Side-chain replacements in a minibinder against a FluMu N-terminal domain-containing protein

The starting design was a 65-residue helical minibinder, modelled with its second and third helices against a Mu-like prophage FluMu N-terminal domain-containing protein from Alphaproteobacteria. All structures and binding outcomes here are predictions, with no experimental measurements behind them.

Target sequence: MAQYHVKNGSHVAKAFKVRGGHRVVPAGKEADIVDAKELTEAQIEAFEREGVKVKAKGGKAKTGQPELDPTALRAVHHGGGRFDIVQGDEVLASGLSKADADAFSAMSEEEKAEYVKATKT

Starting binder sequence: SKEKYYKIFEKRISHLPDEKKEIAKEPFDIFLMGAVDDDDDDDDYEEELMKIVNAAIDQLIALVQ

The two are predicted to dock like this:
Amino acid sequence: MAQYHVKNGSHVAKAFKVRGGHRVVPAGKEADIVDAKELTEAQIEAFEREGVKVKAKGGKAKTGQPELDPTALRAVHHGGGRFDIVQGDEVLASGLSKADADAFSAMSEEEKAEYVKATKT
Amino acid sequence: SKEKYYKIFEKRISHLPDEKKEIAKEPFDIFLMGAVDDDDDDDDYEEELMKIVNAAIDQLIALVQ
């Protein structure tokens, strides 16, 4: 699924296929479209020819969170049913179960930091 | 697929002069690219999509007249 920012500069409403139905952008309006089916480059160019600007907002694939915050603490799948806690490129904890990794991911940033501190001892 | 929507479009514009038909074709083709753009015929939302398509055709007819 993808995210787009659509500015409909045409005189006709545009509809975009999304998860759960369709998102309509009225003529002369703009909107963010989430969970959209991915548009090809050719389709985006066709929209632009009509005055409909379509800009990808950096797709957030569910296979990972490619956020580049070097201070962000993340649980990542290592393989073999094991998970690691990383900060940027540094592995801070390893060997977590899926349940532990899920619990970590639900924590706030402060709770994550305390968890990582506790594992140092 | 798009074929059923093109058939509806052609029927809805059949009363227009040929010049106006040509003007409306490209905007409708582009509209369908967004609405039916992955060639996946998911009938779960066909009723909703049909309403959206008919509204778009109404707009195009009004625009070219």

On binder helix 2, Glu26 formed a salt bridge with target Arg49, while Ile30 and Met33 lay against the target helix spanning Gln43 to Glu50. Binder Gly34 and Ala35 made backbone hydrogen bonds to the target strand at Lys17 and Ala15. Helix 3 ran from target Gly20, Gly21 and His22 to His11 and Val12. Each mutant was compared with the parent, meaning the best design up to that point.

For Y45F, in helix 3, predicted affinity was flat. Phenylalanine rested on target Gly20 and Gly21 just as tyrosine had, suggesting that the hydroxyl contributed little in this pose. The parent was retained.

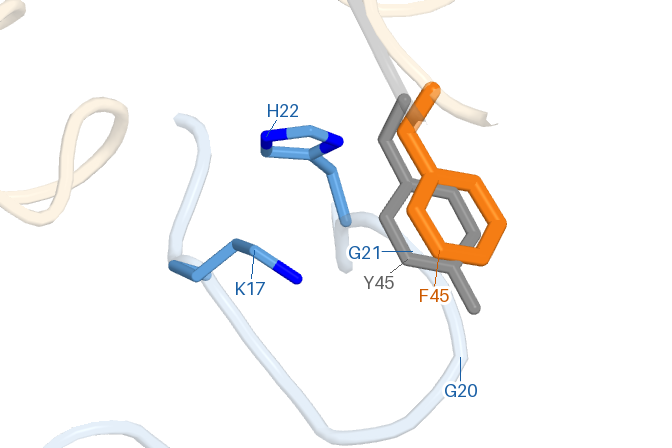
Y45F near target Lys17, Gly20, Gly21 and His22, with the old side chain gray, the new one orange and target residues blue. The close-ups each come from a single predicted structure, whose polar contacts are dashed; some don't hold up in repeat predictions, and the text doesn't count them.

With E48R, also in helix 3, modelled association was favored over the parent. Arginine, like glutamate, hydrogen-bonded to target His22, but it also lay against Gly21. Binder Tyr45 left the two glycines, Asp37 and Asp40 met target Lys17, and the Pro27 backbone bonded to target Lys14. This rearrangement may have outweighed the repulsion from placing arginine near Lys17. The mutant became the parent.

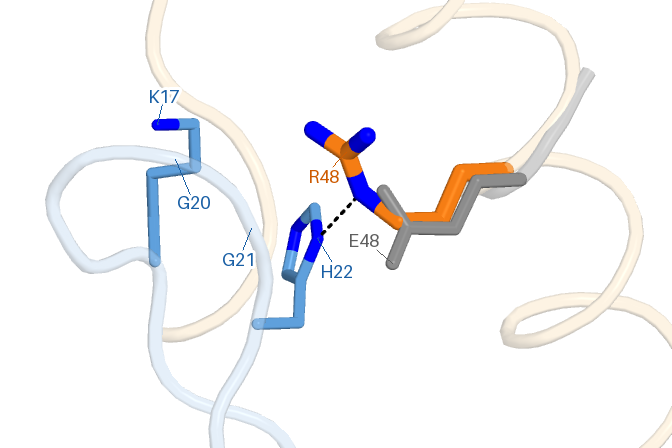
E48R near target Lys17, Gly21 and His22, with the old binder laid onto the new pose.

I30T, in helix 2, left predicted binding unchanged. Threonine kept isoleucine's contacts with target Ala46 and Phe47 and added hydrogen bonds to Lys14 and Glu50. The polar gains perhaps only offset the smaller nonpolar surface, and the parent stayed.

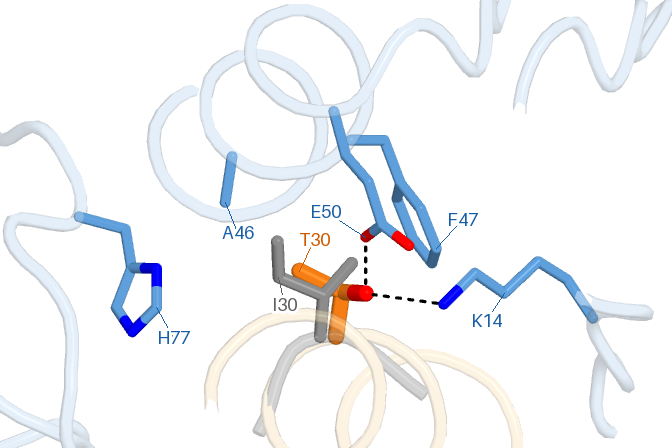
I30T among target Lys14, Ala46, Phe47 and Glu50.

For the combination I30T, K51R and I52L, predicted affinity rose. Thr30 again bonded to target Lys14 and Glu50. In helix 3, Leu52 touched target His22 as isoleucine had, and neither residue at position 51 made a lasting contact. Binder Asp42 gained a salt bridge to target Lys17. Because I30T alone had been neutral, the gain appeared to need one or both helix 3 replacements, but their roles were not separated. All three were carried forward.

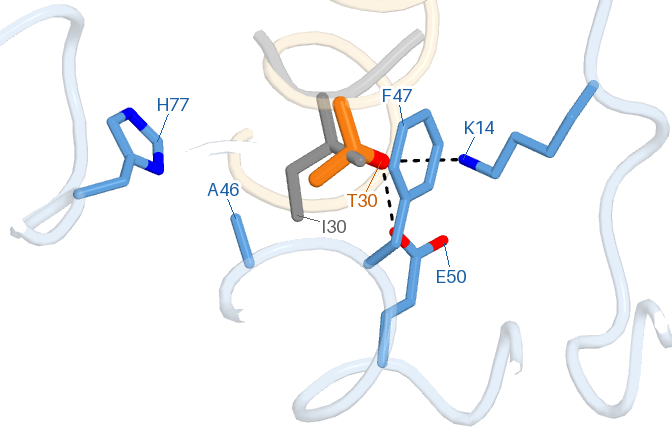
I30T, from the triple mutant, with target Lys14, Ala46, Phe47 and Glu50.

With K11A, R48E and A55E, modelled association was disfavored relative to the parent. Binder positions 11 and 55 had no stable target contact before or after. Glu48 bonded to target His22 but did not reach Gly21, Tyr45 returned to the glycines, and binder Asp37 and Asp42 lost their contacts with target Lys17. The changes centred on position 48, although this mutant could not isolate it. It was dropped.

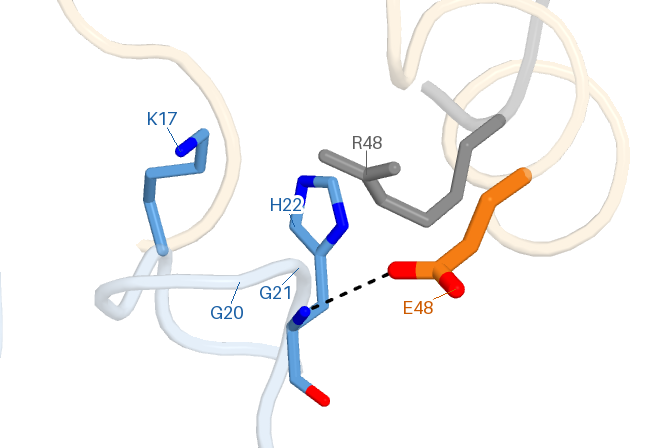
R48E, from the triple mutant, with target Lys17, Gly21 and His22.

Y45D weakened predicted binding and was not kept. In this parent the tyrosine lay against target Lys17 and His22, whereas the short aspartate held no steady contact. Binder Asp37 and Asp42 also came away from Lys17, suggesting that the ring helped organize this patch.

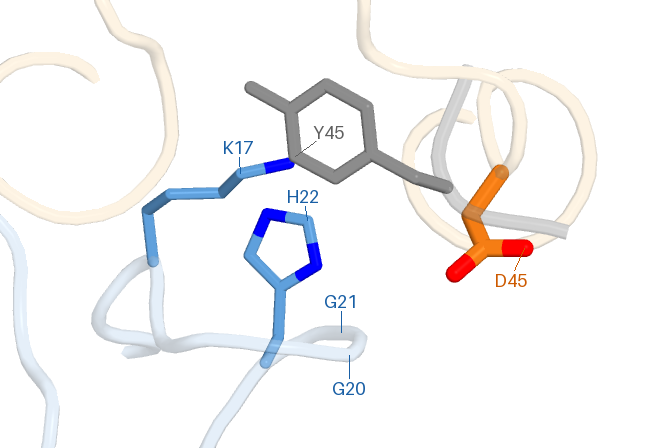
Y45D near target Lys17, Gly20, Gly21 and His22.

For D42N, in the loop before helix 3, predicted affinity stayed level. Asparagine gave up the salt bridge to target Lys17 and the hydrogen bonds to the Gly20 and Gly21 backbone. These bonds seemed dispensable, as exposed polar contacts competing with water often are. The parent was unchanged.

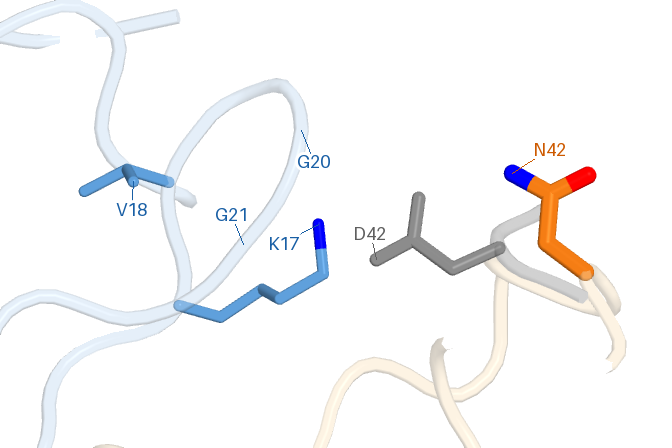
D42N near target Lys17, Val18, Gly20 and Gly21.

With R48E alone, modelled association was less favorable than in the parent. Glutamate bonded to both the side chain and backbone of target His22, yet the Gly21 contact was lost, along with those of binder Asp37 and Asp42 to target Lys17. This replacement was therefore enough to reproduce the setback seen alongside K11A and A55E. Arg48 was retained, its advantage apparently lying in the surrounding arrangement rather than in charge pairing.

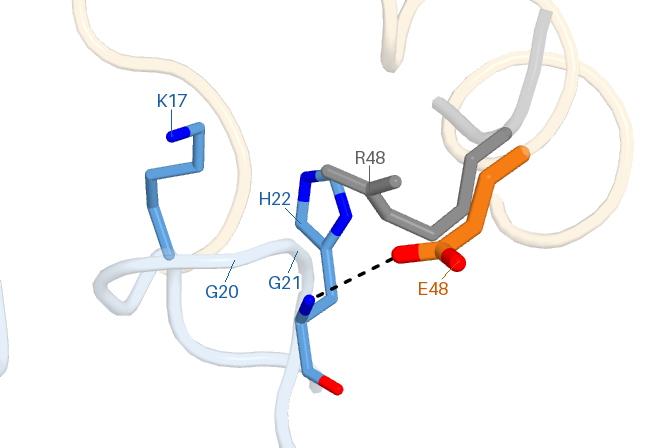
R48E near target Lys17, Gly20, Gly21 and His22.

Under P27H, in helix 2, predicted binding deteriorated. Histidine kept the backbone bond to target Lys14, reached Val12 and added a hydrogen bond to Glu50, while binder Asp42 lost its bonds to the target glycines. Since D42N had shed those bonds harmlessly, the contacts did not explain the decline. Proline, whose rigidity may help shape the helix, was kept.

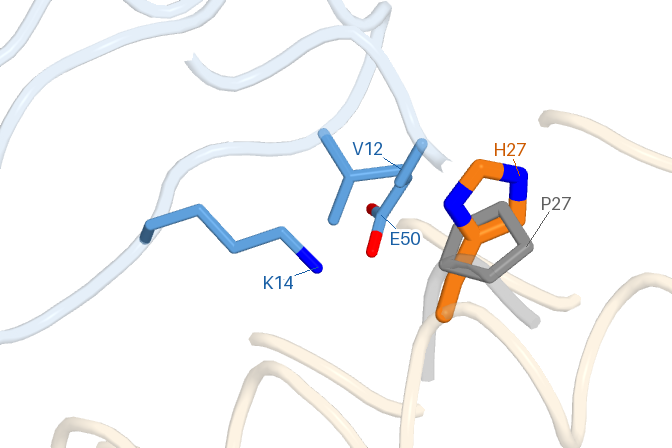
P27H beside target Val12, Lys14 and Glu50.

For E26Y, predicted affinity went up. In this parent the glutamate only grazed target Ala46, Arg49 and Glu50. Tyrosine lay against all three, extended to His77 and Gly79, and hydrogen-bonded to His77 and the Ala46 backbone. A broad ring with a polar tip seemed well suited to bridging the target helix and the nearby strand. This mutant became the parent.

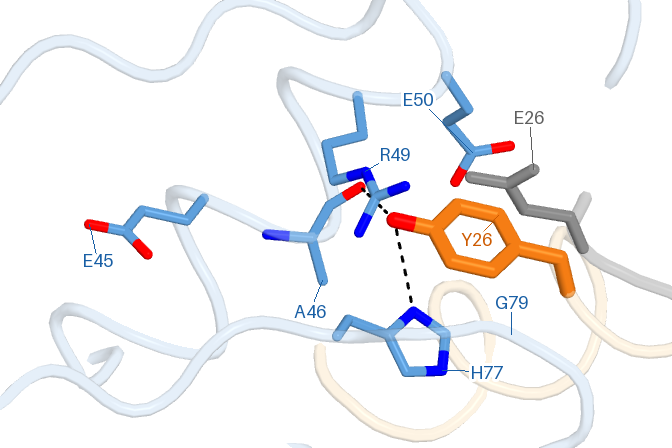
E26Y among target Ala46, Arg49, Glu50, His77 and Gly79.

With E3Y, M33L and Y45D, modelled association was strongly disfavored, and the mutant was discarded. Position 3, in helix 1, stayed clear of the target. Methionine had touched target Gln43, Ala46 and Lys98 and made a backbone bond to Lys37, but the branched leucine kept only Gln43. Asp45 traded the ring's contacts for a salt bridge to target Lys17. Either interface replacement could have contributed.

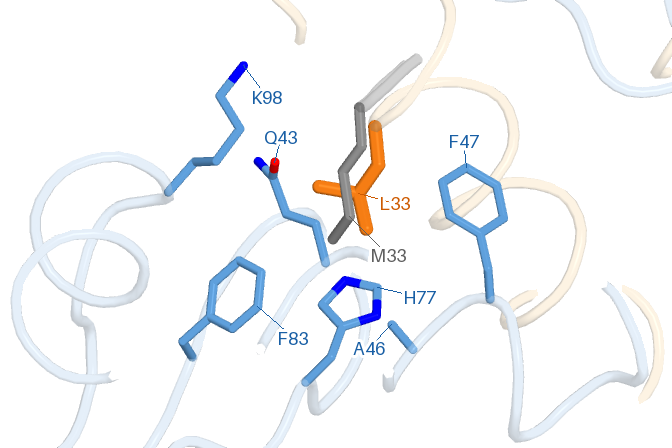
M33L, from the triple mutant, near target Gln43, Ala46, Phe47 and Lys98.

D42P sharply reduced predicted binding and was rejected. Aspartate now only brushed target Gly20 and Gly21, and proline made no lasting contact. However, binder Asp37 lost target Lys17 and Arg48 lost Gly21. Given that asparagine had been tolerated, proline probably constrained the loop backbone unfavorably.

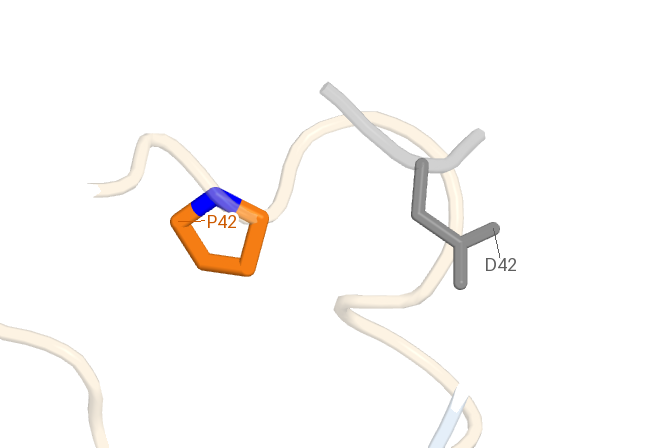
D42P with the old binder laid onto the new pose and no target residue close enough to draw.

For Y45D on the Tyr26 parent, predicted affinity fell steeply. Aspartate scarcely reached target Gly21, the ring's contacts with Lys17 and His22 vanished, and binder Arg48 lost its hydrogen bond to His22. This replacement alone could thus account for a large loss like that seen with E3Y and M33L. Tyr45 stayed.

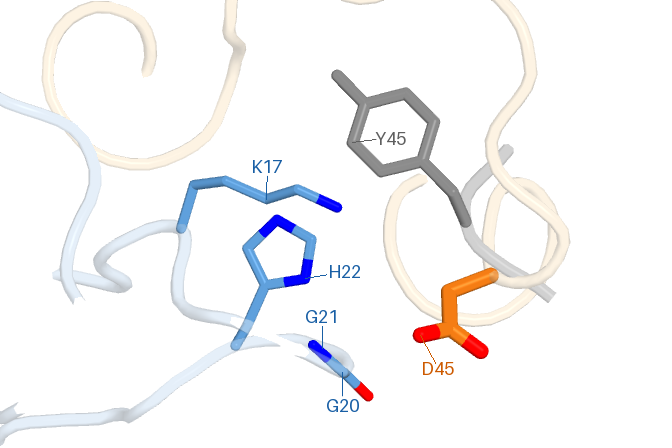
Y45D in the Tyr26 parent, near target Lys17, Gly21 and His22.

With D18A, early in helix 2, modelled association was on par with the parent, which was retained. Neither side chain engaged the target, consistent with a position outside the interface.

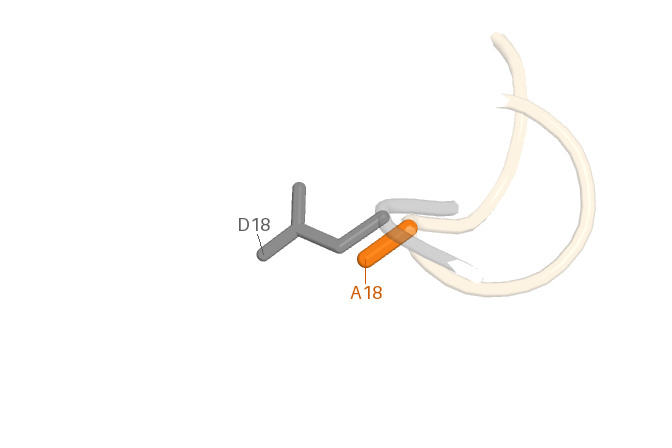
D18A, with no target residue close enough to draw.

When P27H was applied to the Tyr26 parent, predicted binding declined. Histidine again added contacts with target Val12 and Glu50. Binder Tyr26 lost target Ala46 and bonded instead to the backbone of Arg49 and Glu50. That shift may have added to the cost, but could not explain the earlier P27H result. Pro27 remained.

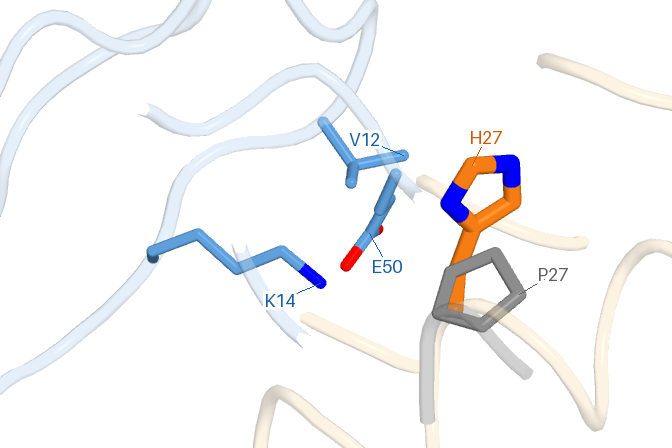
P27H in the Tyr26 parent, beside target Val12, Lys14 and Glu50.

For K2D, G34S and V36D, predicted affinity dropped substantially. Asp2 removed a like-charge approach to target Lys98, and Asp36 preserved valine's backbone bond to target Lys37. Ser34 kept the backbone bond to target Lys17, bonded to the Ala15 backbone and pressed against Phe16 and Phe47. Meanwhile, binder Met33 lost target Lys37 and Ala46, and Tyr45 lost His22. Crowding at the former glycine was plausible but was not tested separately. None of the three was kept.

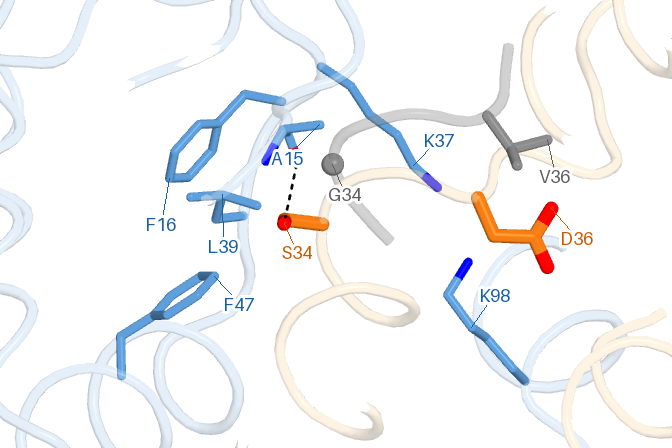
G34S and V36D near target Ala15, Phe16, Lys37 and Phe47.

With P27H, M33L and R48E, modelled association was far less favorable than in the parent, which was retained. His27 bonded to target Glu50 but lacked the backbone bond to Lys14. Leu33 exchanged target Ala46 and Lys98 for Phe47, Glu48 lost target Gly21, and binder Tyr26 left Ala46. P27H and R48E had each been detrimental alone, so the share due to M33L remained unknown.

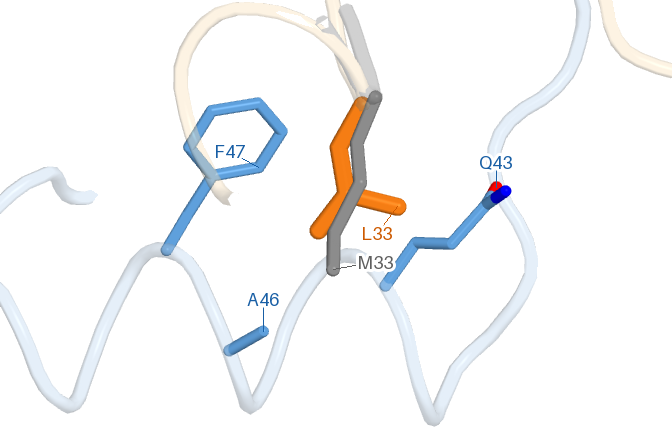
M33L, from the triple mutant, near target Gln43, Ala46 and Phe47, with the old binder laid onto the new pose.

The best design overall carried E26Y, I30T, E48R, K51R and I52L. Its interface was modelled with confidence, and it was predicted to bind far better than the starting design.

Final binder sequence: SKEKYYKIFEKRISHLPDEKKEIAKYPFDTFLMGAVDDDDDDDDYEERLMRLVNAAIDQLIALVQ

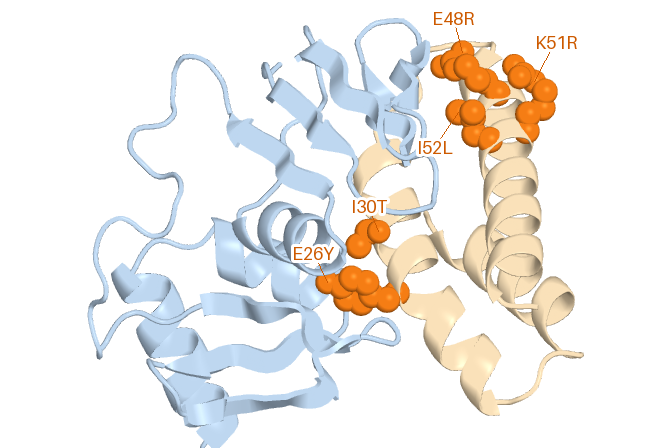
The final complex, with the target pale blue, the binder pale orange and side chains that differ from the start as orange spheres.

On binder helix 2, the predictions favored tyrosine at 26, spanning target Ala46 to Glu50 and reaching His77, followed by proline at 27. Position 30 accepted isoleucine or threonine over target Ala46 and Phe47. Met33 and Gly34 appeared worth preserving, although they were only replaced in combinations, with the backbones of Gly34 and Ala35 bonding to the target strand.

On helix 3, the predictions favored an aromatic ring at 45 and arginine at 48, around target Lys17, Gly21 and His22. Leu52 also touched His22 and arrived with Arg51 and Thr30 as a favorable set. Binder Gln59, Leu60 and Leu63 covered target His11 to Ala13 but were never varied. The replacements to avoid were aspartate at 45, glutamate at 48, histidine at 27 and proline at 42. Extra hydrogen bonds or salt bridges did not reliably improve predicted binding, which seemed to depend more on close packing and a suitable backbone shape.